How do you grip a surface made mostly of loops? This site, on a cytoplasmic protein from Enterobacterales, mixes prolines and aromatic rings with charged side chains and exposed backbone, so a binder must cover greasy patches without stranding polar groups.

Target: MGLDDKAQEVFEWYDAKWNLPTPFSKKRPLTIEISLSTGKYPWAREEGDRIMNEFFDKFRVERAGFDFLKYWPYEKGFIPNFLLPKSQRVYYIEPEPLTIAMLIESAKAGRWLYD

Starting minibinder: SKRLQREIAALRKELIAERAQLLGESKAKSGQLDKETAIEFNKAYGRALFEYNVALIALDDDDLPDGKFAHHEGKDAHHKMRVIFHRYKERIAQ

All structures and binding effects here are computed, not measured. Mutations always refer to the binder, and each variant is compared with the current lead, initially the starting design.

## Variant 1: E18D+D61L

Q: Binder Glu18, in helix 1, touches target Pro23 and Phe24; binder Asp61, in helix 2, has no steady partner. Will binding be less tight after E18D+D61L?

A: No, it is predicted to be tighter, and this becomes the current lead. Asp18 keeps only Pro23 and Leu61 finds no steady partner, so the contacts leave the gain unexplained.

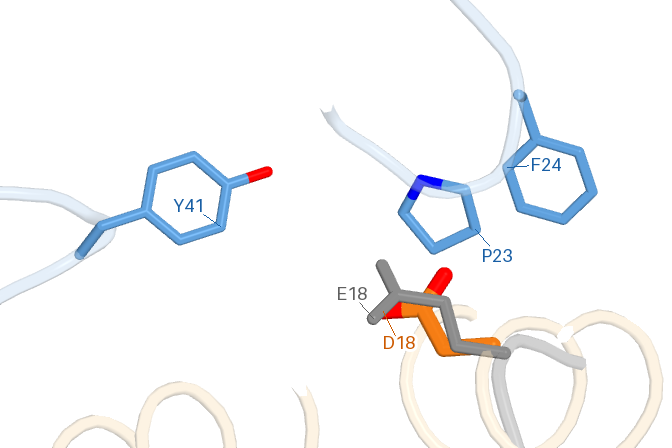
E18D beside target Pro23, Phe24 and Tyr41, with the old side chain gray, the new orange and the target blue. Throughout, dashed lines are the polar contacts of just the one model drawn; the description keeps to bonds found in a majority of the models.

## Variant 2: I57Y+D66V

Q: Binder Ile57, in helix 2, meets target Phe82; binder Asp66, in helix 3, hydrogen-bonds to target Asn81. Suppose we introduce I57Y+D66V: what happens?

A: Predicted binding weakens sharply, and the binder cannot be placed reliably. Tyrosine's bulk or valine's poor fit to helices might be responsible.

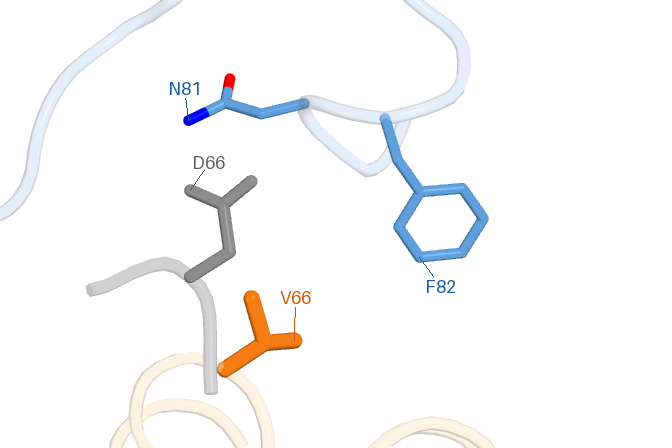
D66V, overlaid on the earlier design's pose, near target Asn81 and Phe82.

## Variant 3: H72W+D76K

Q: In helix 3, binder His72 touches target Pro42, and binder Asp76 touches target Ala44. Is binding increased, decreased or unchanged by H72W+D76K?

A: Greatly increased in the model, making this the current lead. Binder Trp72 hydrogen-bonds to target Ser37's backbone and nestles among target Pro42, Trp72, Pro73 and Pro95. Binder Lys76 lies along target Pro42, Trp43 and Ala44 and salt-bridges Glu75. A broad ring suits prolines and lysine suits a nearby acid, so either mutation could contribute.

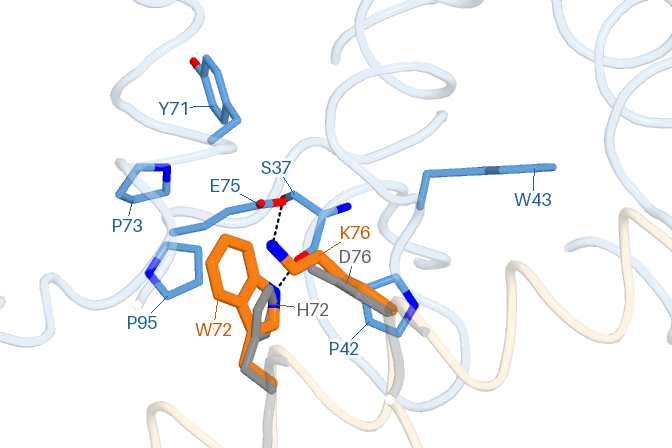
H72W+D76K among target Ser37, Pro42, Trp43, Pro73, Glu75 and Pro95.

## Variant 4: D18G+R47E

Q: Binder Asp18 touches target Pro23; binder Arg47, in helix 2, grazes target Lys76 and Gly77. Will D18G+R47E loosen binding?

A: No, predicted binding is about equal, so the lead stays. Gly18 skims target Pro23 and Phe24, and Glu47 has no steady partner. Both positions seem peripheral.

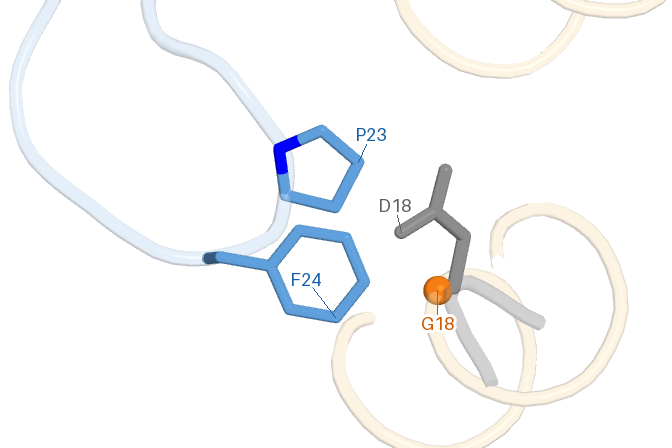
D18G beside target Pro23 and Phe24.

## Variant 5: Q21M+E73R

Q: Binder Gln21 meets target Pro23 and Phe24; binder Glu73 sits against target Glu75 and hydrogen-bonds to target Lys76's backbone. What would Q21M+E73R do?

A: Little change is predicted. Met21 keeps both contacts, while Arg73 removes the like-charge pairing but loses the hydrogen bond, perhaps an even trade.

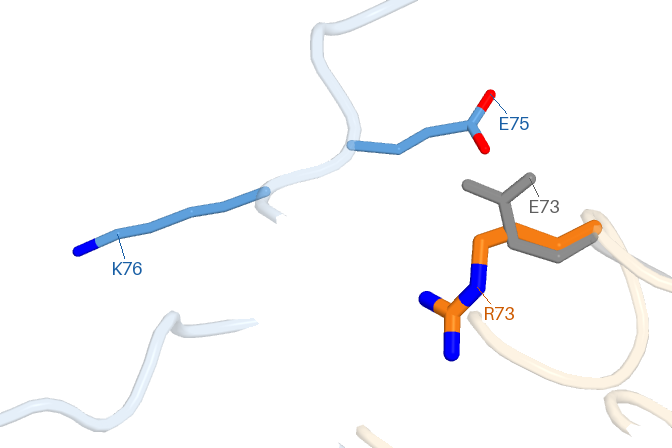
E73R beside target Glu75 and Lys76.

## Variant 6: D18E+W72Y

Q: Binder Asp18 touches target Pro23, and binder Trp72 occupies the target's proline cluster. Does D18E+W72Y raise, lower or preserve binding?

A: It roughly preserves predicted binding. Glu18 regains target Phe24. Tyr72 retains target Ser37, Pro42 and Pro95, suggesting that a smaller hydrogen-bonding ring suffices.

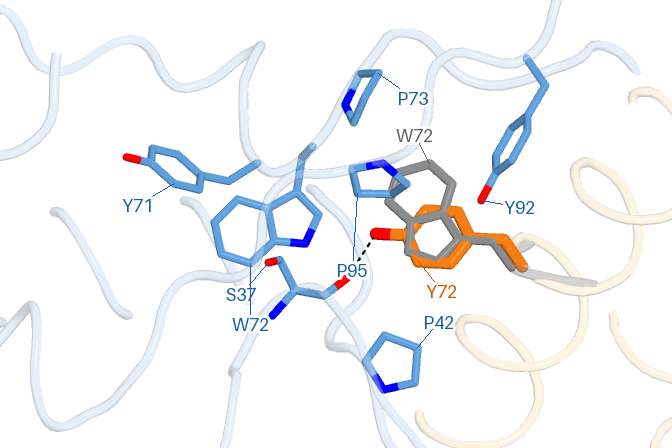
W72Y among target Ser37, Pro42, Trp72, Pro73 and Pro95.

## Variant 7: D66L+K76V

Q: Binder Asp66 hydrogen-bonds to target Asn81, and binder Lys76 pairs with target Glu75. Will the target be held less tightly after D66L+K76V?

A: No, about equally tightly in the model. Both polar links disappear, though Val76 still touches target Pro42 and Ala44. Those links may be dispensable, or offset by new helix 1 contacts.

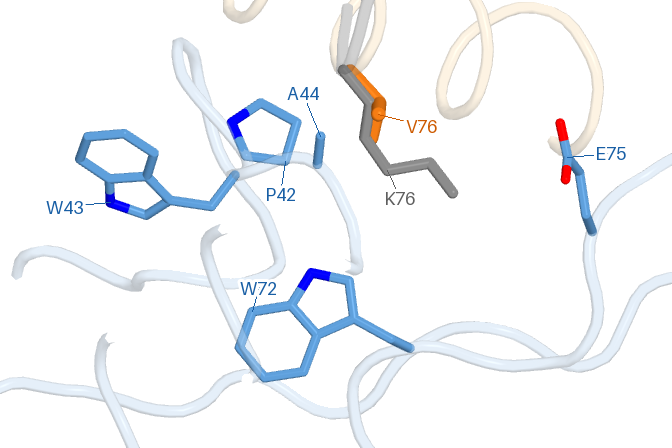
K76V near target Pro42, Trp43, Ala44 and Glu75.

## Variant 8: F69L+R82L

Q: In helix 3, binder Phe69 contacts target Glu75, Lys76, Val90, Tyr91 and Tyr92; binder Arg82 contacts target Pro23 and Tyr41. Suppose we make F69L+R82L: what follows?

A: Computed binding hardly moves. Leu69 keeps target Lys76 and Tyr92, while Leu82 just brushes Tyr41. A smaller hydrophobe apparently serves at 69.

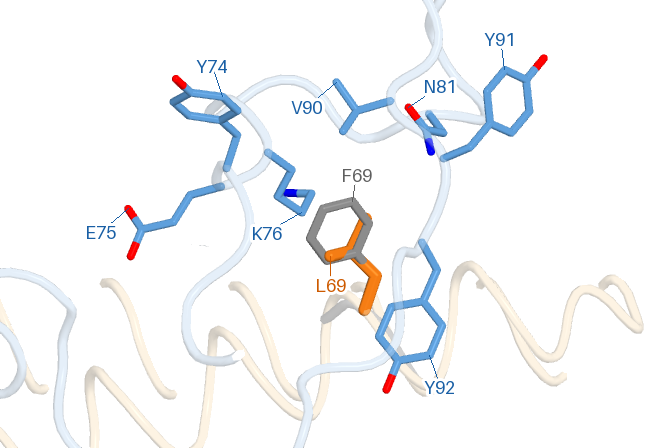
F69L near target Lys76, Val90, Tyr91 and Tyr92.

## Variant 9: P65N+W72Y

Q: Binder Pro65 grazes target Tyr92, and binder Trp72 hydrogen-bonds to target Ser37. Is binding increased, decreased or unchanged by P65N+W72Y?

A: Essentially unchanged, by prediction. Tyr72 keeps that bond and Asn65 adds one to Tyr92's backbone, possibly offset by a lost salt bridge between binder Lys68 and target Glu94.

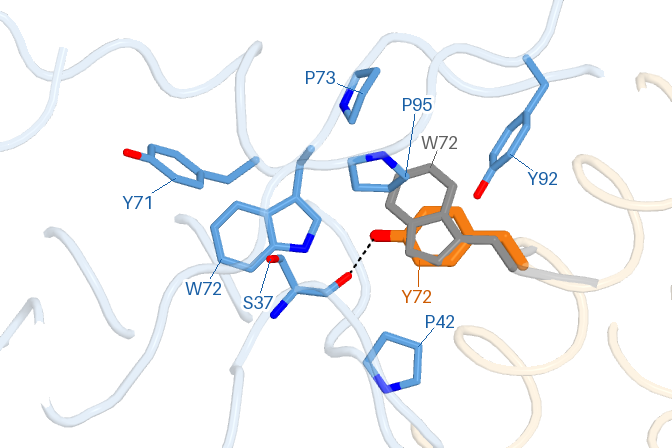
W72Y near target Ser37, Pro42, Tyr92 and Pro95.

## Variant 10: D66S+E73K

Q: Binder Asp66 and Glu73 hydrogen-bond to target Asn81 and Lys76, respectively. Will D66S+E73K weaken binding?

A: No, expected binding is similar. Ser66 scarcely reaches Asn81, and Lys73 touches only target Glu75. Relief of charge repulsion may balance the lost bonds.

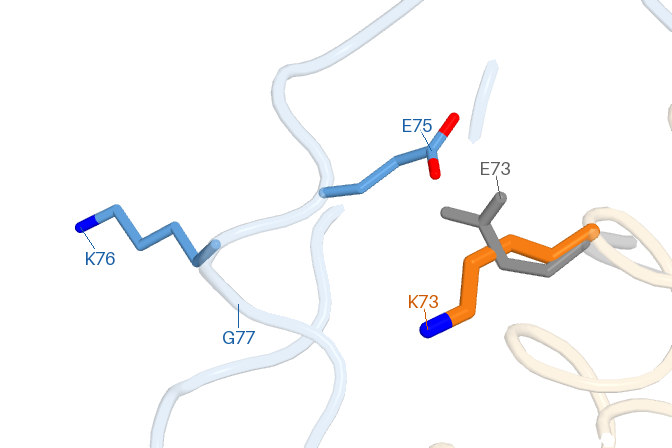
E73K beside target Glu75, Lys76 and Gly77.

## Variant 11: Q21K+H86V

Q: Binder Gln21 rests against target Pro23 and Phe24, and binder His86 against target Leu20 and Pro21. What if we introduce Q21K+H86V?

A: The model predicts little change. Lys21 keeps both neighbours and Val86 keeps Leu20, suggesting that several side chains can supply these contacts.

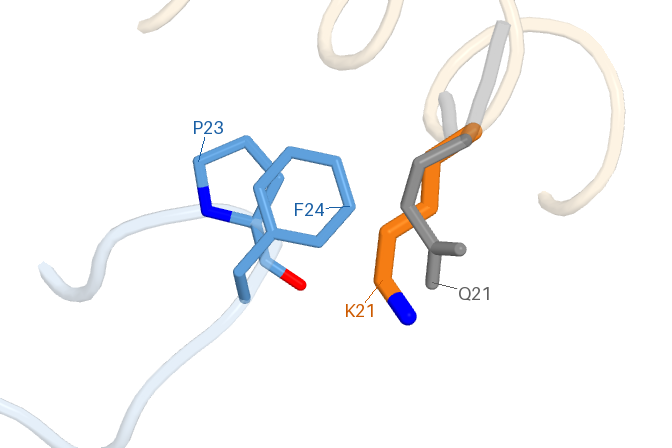
Q21K beside target Pro23 and Phe24.

## Variant 12: I57Y+K75I

Q: Binder Ile57 touches target Phe82; binder Lys75 hydrogen-bonds to target Gly39's backbone and contacts target Lys40 and Pro42. How would you classify I57Y+K75I?

A: Predicted binding decreases. Tyr57 still meets Phe82, but Ile75 keeps only Pro42. The lost hydrogen bond may matter, although both variants containing I57Y fare worse, so tyrosine is also suspect.

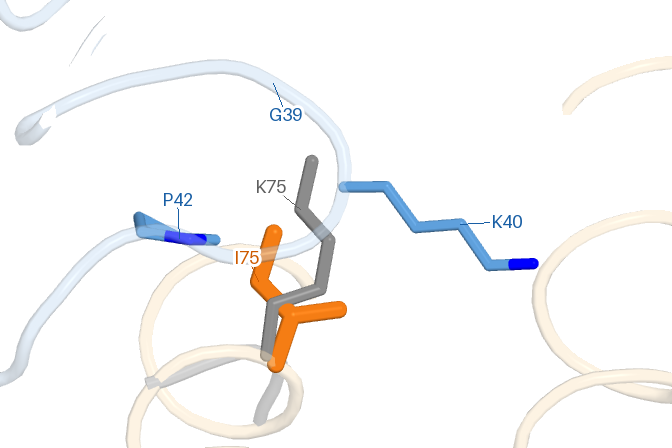
K75I beside target Gly39, Lys40 and Pro42.

## Variant 13: A17Y+D66N

Q: Binder Ala17 touches target Phe24, and binder Asp66 bonds to target Asn81. Will binding be looser after A17Y+D66N?

A: No, it is modelled as about equal. Tyr17 keeps Phe24, while Asn66 has no steady partner, again suggesting that the Asn81 bond is optional.

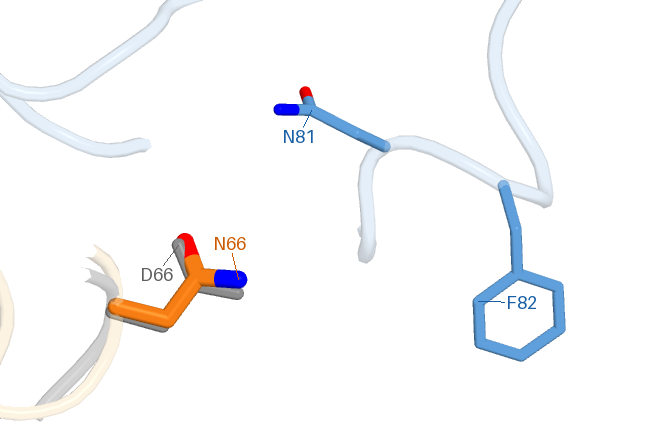
D66N near target Asn81 and Phe82.

## Variant 14: F69Y+K76V

Q: Binder Phe69 spans the target's Lys76 and Tyr92 loops; binder Lys76 pairs with target Glu75. Suppose we try F69Y+K76V: what happens?

A: Binding is predicted to weaken. Tyr69 touches only target Tyr74 and Tyr92, and Val76 loses the salt bridge. K76V is tolerated in variant 7, which hints at an awkward hydroxyl at 69 without proving it.

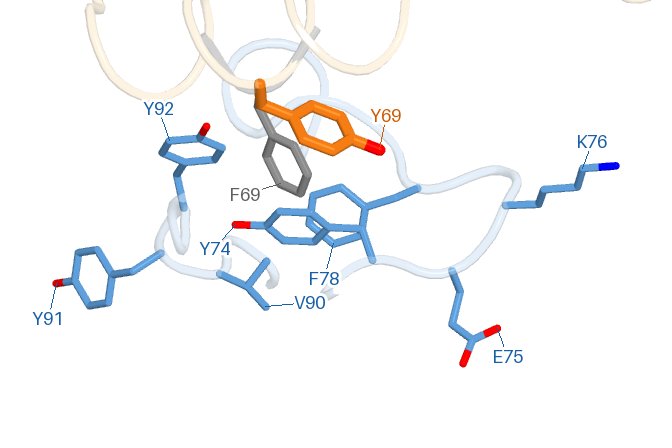
F69Y among target Tyr74, Lys76, Val90 and Tyr92.

## Variant 15: K29L+R82L

Q: Binder Lys29, in helix 1, has no steady partner; binder Arg82 contacts target Pro23 and Tyr41. Is binding increased, decreased or unchanged by K29L+R82L?

A: Increased in the prediction, and this becomes the current lead. Both leucines meet target Pro23, and Leu29 also reaches target Phe24, plausibly covering this greasy patch better. R82L brings no gain in variant 8, but neither mutation is tested alone.

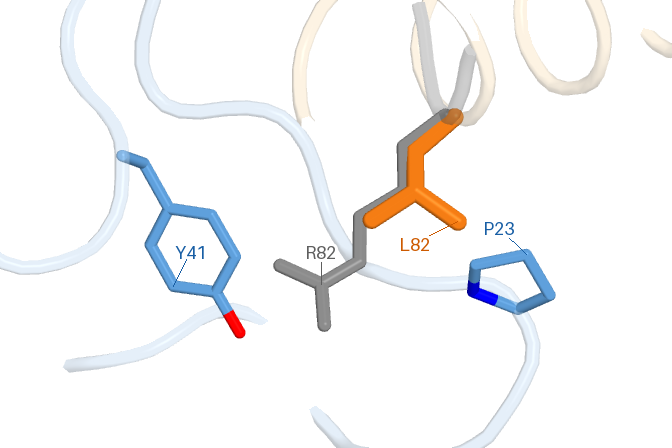
R82L beside target Pro23 and Tyr41.

## Variant 16: L29M+F69D

Q: Binder Leu29 covers target Pro23 and Phe24; binder Phe69 now contacts target Lys76, Tyr92, Ile93 and Pro95. Will L29M+F69D loosen binding?

A: Yes, predicted binding is weaker. Met29 loses Phe24, and Asp69 loses Ile93 and Pro95. Reduced nonpolar contact and a charge in greasy surroundings are both plausible causes.

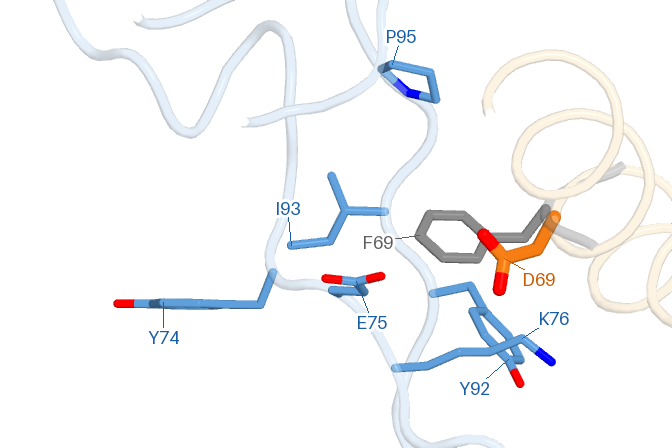
F69D among target Lys76, Tyr92, Ile93 and Pro95.

## What this target wants

The best design is variant 15, carrying E18D+K29L+D61L+H72W+D76K+R82L. Its interface is confidently modelled, and its predicted binding is far better than the start's.

Final sequence: SKRLQREIAALRKELIADRAQLLGESKALSGQLDKETAIEFNKAYGRALFEYNVALIALDLDDLPDGKFAHWEGKKAHHKMLVIFHRYKERIAQ

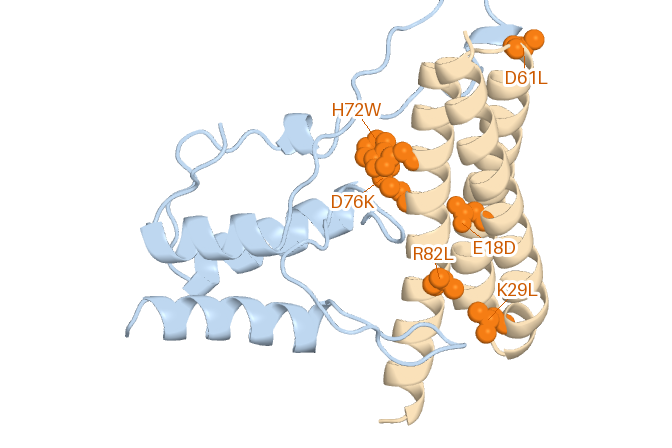
The final complex, with the target pale blue, the binder pale orange and side chains that differ from the start as orange spheres.

The predictions favor an interface centred on binder helix 3. They prefer a hydrogen-bonding aromatic, tryptophan or tyrosine, at 72 against the target's prolines, and phenylalanine or leucine at 69. Lysine suits 76, though its salt bridge is absent from the final model. Binder Lys75 and His79 hydrogen-bond to exposed target backbone, although His79 is never varied.

They also favor leucines at binder 29 and 82 together, over the target's Pro23 and Phe24 patch, while binder Ile57 and Leu61 cover target Phe82 in the final model. Binder positions 18, 21 and 73 appear permissive, as does 66 in most variants.

The variants predicted to bind worse carry tyrosine at 57, alongside valine at 66 or isoleucine at 75, or else tyrosine or aspartate at 69. These are the choices to avoid, with the caution that each comes paired with another mutation.